Biochemist: The target is the immunity protein Imm1 from Rugosimonospora. Its site mixes aromatic rings, prolines and acidic loops, so a binder has to cover greasy surface while satisfying polar groups.

The target sequence: MTTYTMAWGWDDDDPSGQHTIRVQTVEDVDTALNRLASDGAVRVIDVYEGVWAEGQPTPPYGFQLVWGHPERAALTWLGDDPAIAADPSLPEWTEPIPNDQDETPPHHTRITPAQVREALHQYIHTRRQPTNVRWEQH

The starting minibinder: MNSLEEIKRILKKQLPDFSDEDLEKLAKKIEEAAKEKSIQEIYEVLINFFFEKKPDEYKTPEDLKKDKKVMAKVPKIPSQLIPLLVSPFFL

Structural biologist: Every structure and binding outcome here is a computed prediction, and none is an experimental measurement.

Biochemist: Binder K13, in helix 1, hydrogen-bonds to the backbone of target Q101. True or false: K13R strengthens predicted binding.

Structural biologist: False; it gets far weaker. No reliable complex emerges, so I can't say why keeping the charge isn't enough.

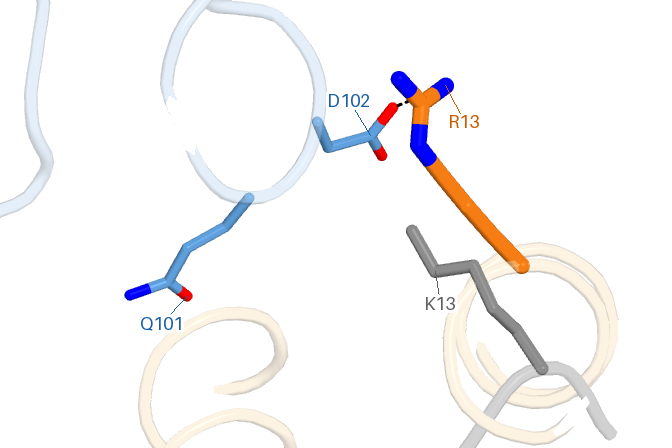
K13R near target Q101 and D102, with the old side chain gray, the new one orange and target residues blue. Here and below, any dashes link polar atoms that lie close in one sampled model; the discussion ignores those that don't recur across predictions.

Biochemist: Binder E44, in helix 3, only grazes target P57. Would E44I be expected to raise or lower binding?

Structural biologist: Lower it, most likely. The isoleucine finds no consistent partner. Binder I47 reaches P57, but binder I82 loses target Y61, so the cost may be indirect.

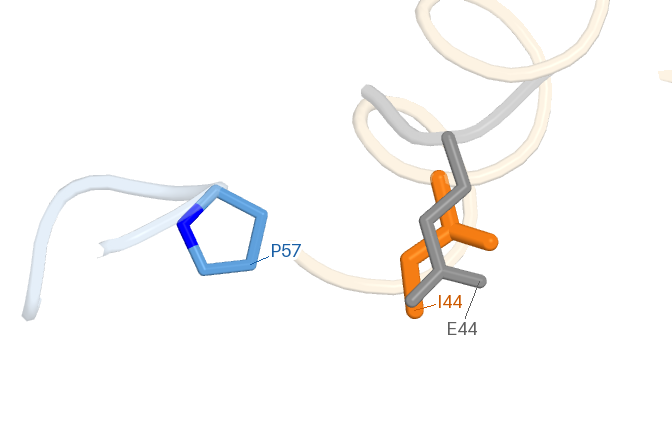
E44I beside target P57.

Biochemist: Binder I39, also in helix 3, rests against target Y61. Is I39L predicted to be the better binder?

Structural biologist: No, predicted much worse, with no dependable placement. Leucine is just as large but branches farther from the backbone, so shape may matter here.

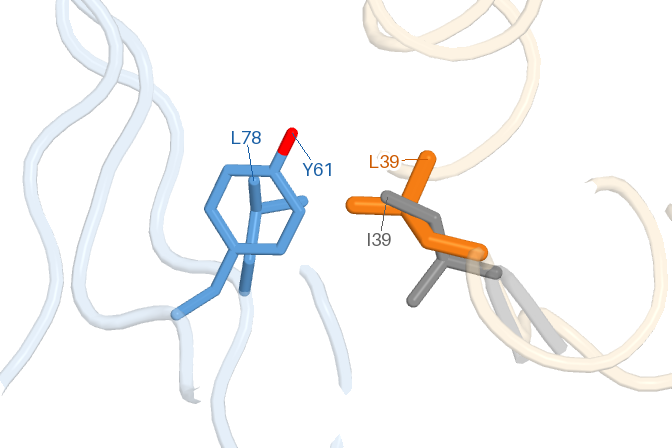
I39L laid onto the earlier design's pose, with target Y61 and L78.

Biochemist: Binder V74, in helix 5, touches target W52. Is V74A enhancing, neutral or detrimental for modelled affinity?

Structural biologist: Strongly detrimental, and the binding mode becomes uncertain. Removing two methyl groups may leave a gap against the tryptophan or within the binder.

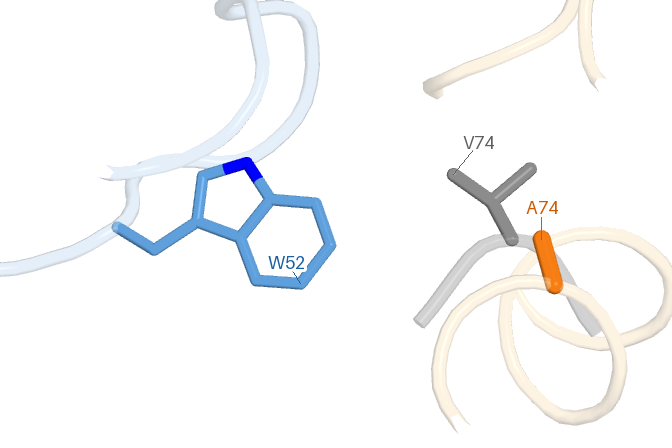
V74A beside target W52.

Biochemist: Its neighbour P75 also touches target W52. Does P75L bring stronger predicted binding?

Structural biologist: Yes, and it becomes the best design so far. Leucine keeps W52 and adds target W10 and P15, while binder Y43 shifts from W52 and T58 toward P57. The longer nonpolar side chain probably covers those rings better, and replacing proline restores a backbone NH to the helix.

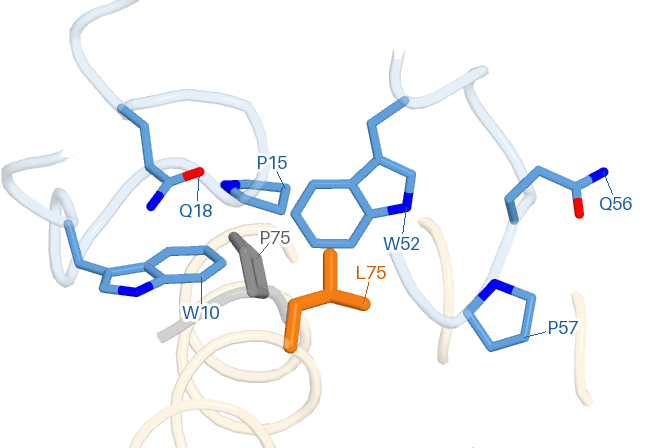
P75L among target W10, P15, W52 and P57.

Biochemist: With L75 in place, binder Y43 in helix 3 lies against target P57. Any predicted benefit from Y43F?

Structural biologist: None; it's a liability. Phenylalanine contacts target W52, T58, P59 and Y61, though binder I39 loses T58. The hydroxyl seems useful, but these contacts don't show why.

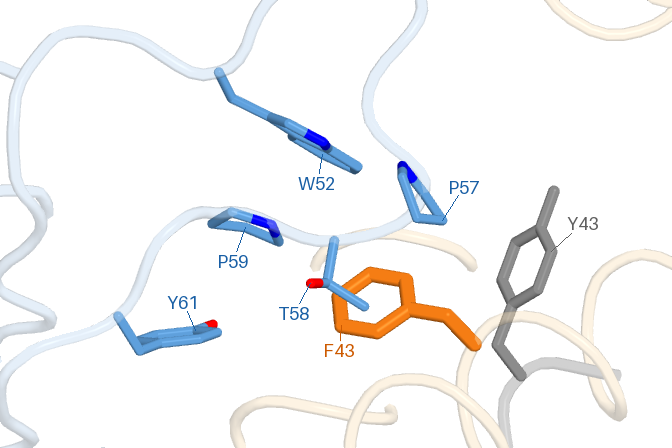
Y43F with target W52, P57, T58, P59 and Y61.

Biochemist: Binder loop residue K68 touches target P15, and L75 covers W10, P15 and W52. Binder I82, in helix 5, meets target Y61, Q64, T76 and L78. True or false: K68R+L75M+I82T improves predicted binding.

Structural biologist: False; it weakens greatly, and the binder shifts. On the target, arginine moves to S16, methionine touches W52 and P59, and threonine hydrogen-bonds to Q64 but gives up Y61 and L78. Lost nonpolar packing is a plausible cause, though I can't single out one substitution.

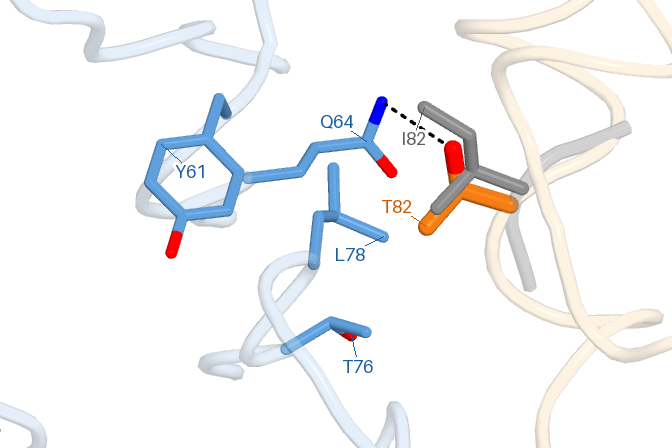
I82T with target Y61, Q64, T76 and L78.

Biochemist: Binder V86, in helix 5, sits against target T76, P82, A83 and I84. Binder Y43 still has P57, and I82 its patch around Y61. Should Y43E+I82T+V86T raise or lower binding?

Structural biologist: Lower it sharply, most likely; this mutant has no convincing docked structure. All three substitutions put polar groups into packing positions, which could be costly to bury, but their effects aren't separable.

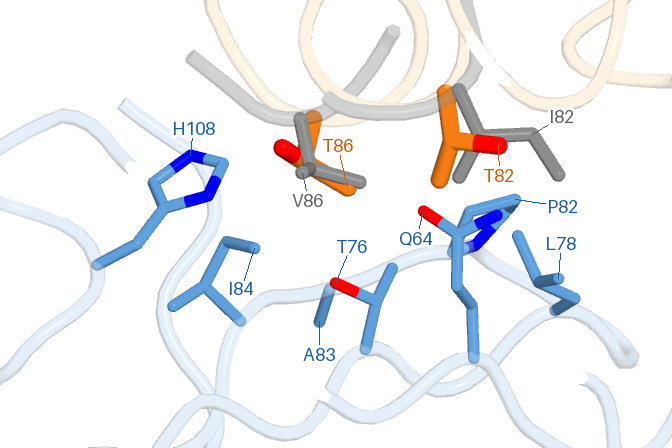
V86T and I82T near target Q64, T76, L78, P82 and I84.

Biochemist: Binder Q80, in helix 5, hydrogen-bonds to target Q101, including its backbone. Is Q80K predicted to bind better?

Structural biologist: No, worse. Lysine keeps a hydrogen bond to Q101 but not the one to its backbone, and binder K13 loses its backbone bond too. New bonds elsewhere, such as binder S79 to target D46, apparently don't compensate.

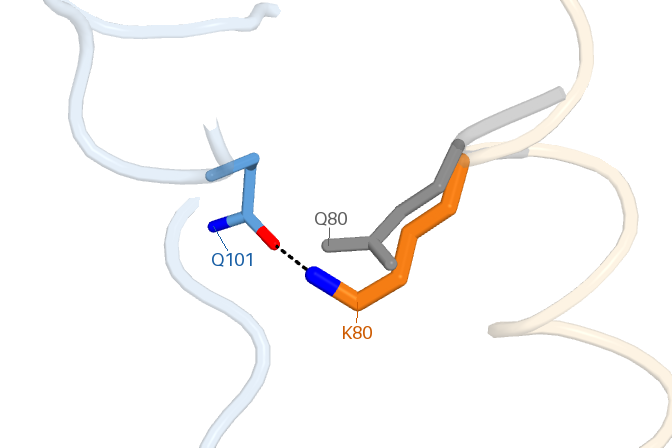
Q80K beside target Q101.

Biochemist: Binder Q40, in helix 3, leans on target P57. How would you classify the modelled effect of Q40T?

Structural biologist: Enhancing, so it joins L75 in the best design so far. Threonine only brushes target P57 and T58, so added contact doesn't explain the gain. A shorter, less flexible side chain may be easier to accommodate.

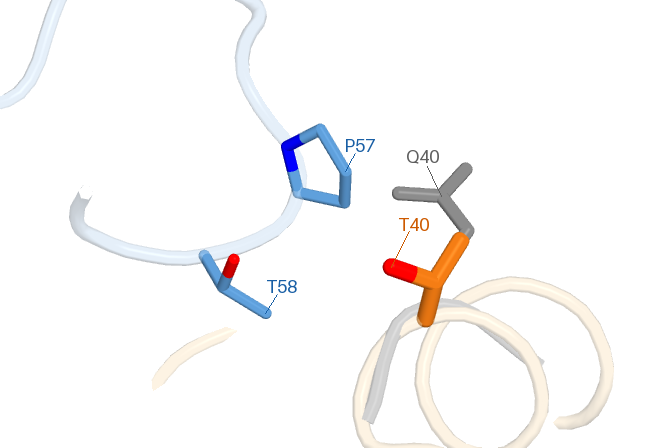
Q40T near target P57 and T58.

Biochemist: Binder A72, in helix 5, lies along target D12 through P15. L75 covers W10, P15 and W52, and Q80 bonds to Q101. Does A72P+L75Y+Q80I give stronger computed binding?

Structural biologist: Yes, and all three are carried forward. Proline meets target P15, tyrosine lies against W10 and W52, and isoleucine against Q101. Binder T40 settles onto P57, while K13 loses its links to Q101 and D102. Better packing, perhaps helped by an aromatic ring between tryptophans, may outweigh the lost polar bonds, but the credit belongs to the set.

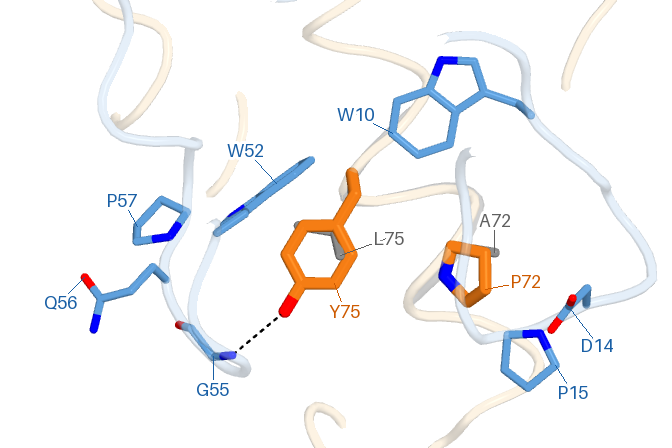
L75Y and A72P near target W10, D14, P15 and W52.

Biochemist: Binder K13 now hardly reaches target Q101. Any predicted benefit from K13Y?

Structural biologist: None; it's a severe liability, leaving no trustworthy complex. Lysine's faint contact doesn't account for that.

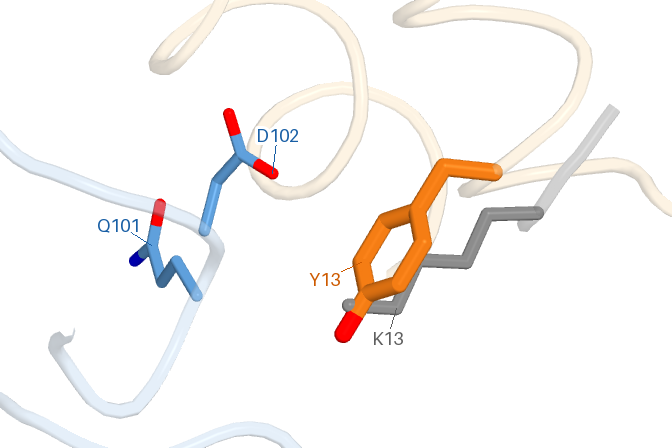
K13Y laid onto the earlier design's pose, with target Q101 and D102.

Biochemist: Take K13R in this background, where the lysine merely skims target Q101. True or false: predicted binding strengthens.

Structural biologist: False; it again falls steeply, with the placement unresolved. Since arginine and tyrosine both fare badly, charge alone isn't the explanation. Perhaps neither bulky end group fits.

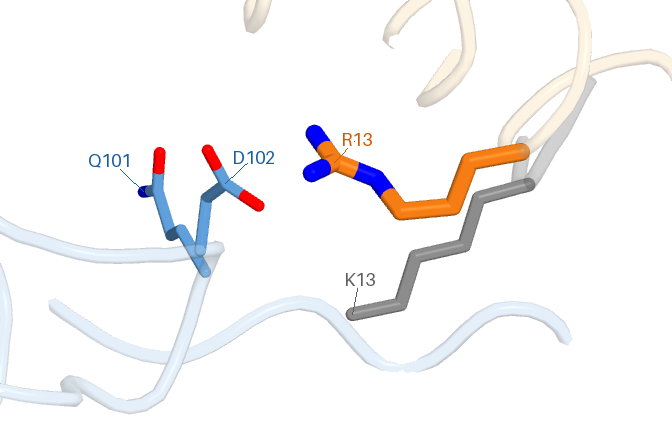
K13R laid onto the earlier design's pose, with target Q101 and D102.

Biochemist: Binder I10, in helix 1, grazes target D102. K73, in helix 5, forms a salt bridge with target D12, and V86 occupies its patch around I84. Would I10F+K73Q+V86S raise or lower expected binding?

Structural biologist: Lower it a great deal, and no clear binding mode remains. The mutant removes a charge, shrinks a nonpolar contact and adds bulk to helix 1, so any of them could be responsible.

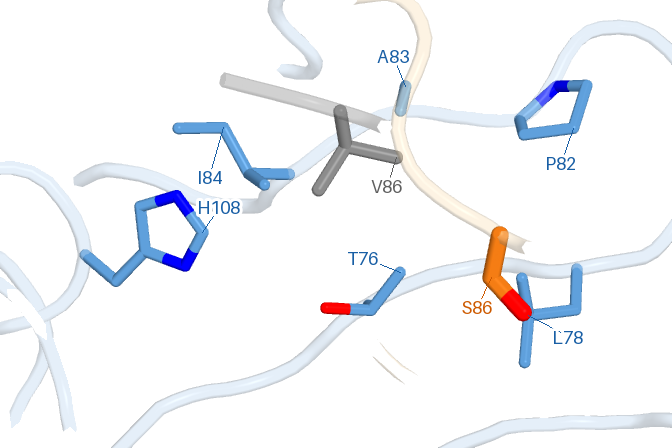
V86S laid onto the earlier design's pose, near target T76, P82, A83 and I84.

Biochemist: What about changing only binder V86, against target T76, P82, A83 and I84? Is V86M predicted better?

Structural biologist: No, far worse, without a credible bound arrangement. Methionine is nonpolar too, so I infer that this patch prefers valine's compact shape.

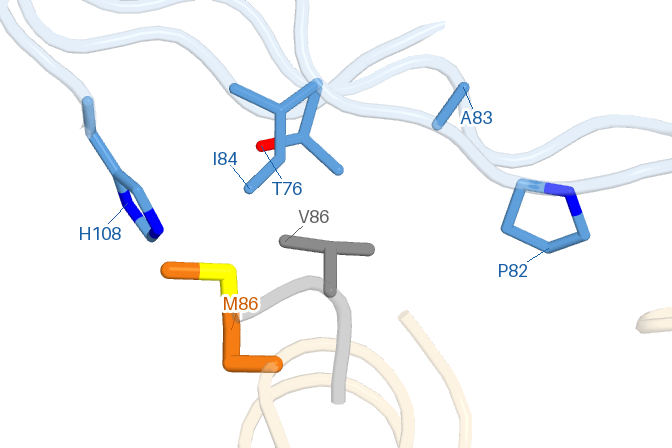
V86M with target T76, P82, A83, I84 and H108.

Biochemist: Binder K37, in a loop, has only marginal contact with target H138. Is K37E enhancing, neutral or detrimental in the model?

Structural biologist: Highly detrimental. Glutamate holds no lasting contact. Binder K13 regains target D102, but I39 loses T58 and Y61, and T40 slips from P57 to T58. The charge reversal may unsettle helix 3 against this acidic target.

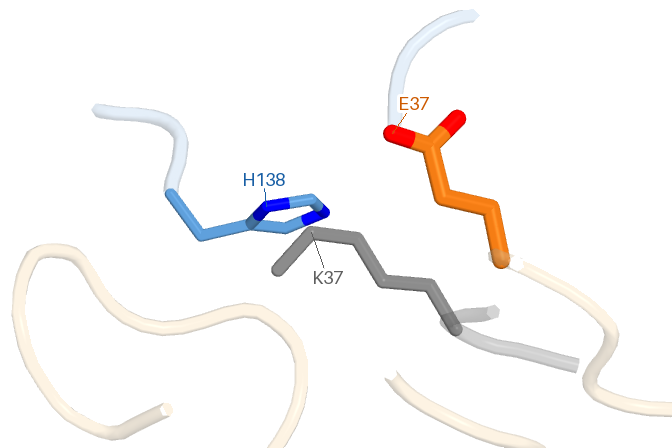
K37E near target H138.

Biochemist: Binder R9, in helix 1, forms a salt bridge with target D102. Does R9Y bring stronger predicted binding?

Structural biologist: No, it weakens drastically, and the complex can't be placed with confidence. Tyrosine can't supply the positive charge, which suggests the salt bridge matters.

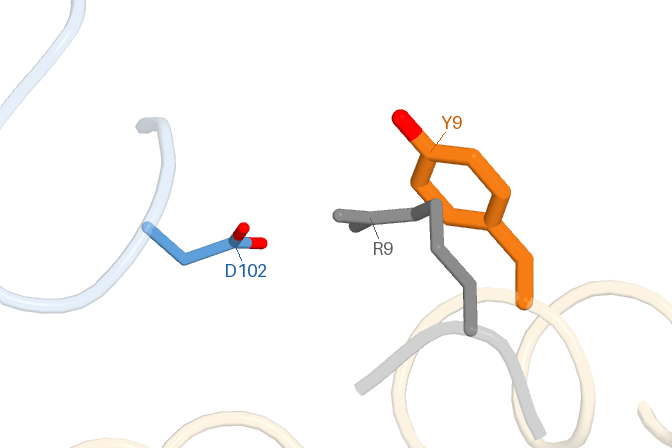
R9Y laid onto the earlier design's pose, with target D102.

Biochemist: Which design comes out best overall?

Structural biologist: The one carrying Q40T+A72P+P75Y+Q80I relative to the start. It is predicted to bind far better, with a confidently modelled interface.

Its sequence: MNSLEEIKRILKKQLPDFSDEDLEKLAKKIEEAAKEKSITEIYEVLINFFFEKKPDEYKTPEDLKKDKKVMPKVYKIPSILIPLLVSPFFL

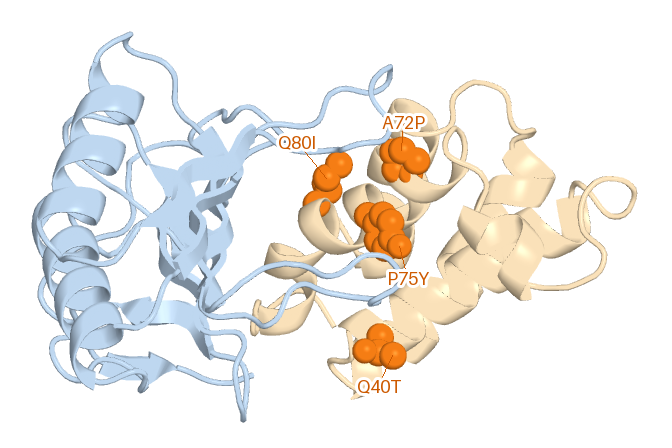
The whole final complex, with the target pale blue, the binder pale orange and side chains that differ from the start as orange spheres.

Biochemist: So what does this target want from a binder?

Structural biologist: The predictions favor closely fitted packing along helix 5. That means a large nonpolar or aromatic side chain at binder position 75 against target W10 and W52, with valine beside it at 74. Isoleucine at 82 covers target Y61 and L78, and compact valine at 86 meets T76 and P82 through I84. P72 and I80 are favored as a set with Y75. In helix 3, the preferences are isoleucine at 39 against target Y61, and threonine at 40 and tyrosine at 43 against P57.

Polar contacts surround that packing. Binder R9 pairs with target D102, K73 and K76 with D12, and K68 with E54, while S79 hydrogen-bonds to Q64 and Q101. Of these, only R9 is changed on its own.

The predictions disfavor bulky replacements at 13, glutamate at 37, isoleucine at 44, lysine at 80, and combinations that make 82 or 86 polar. Even conservative swaps such as I39L and Y43F are predicted to hurt, and a residue with little target contact isn't necessarily free to change.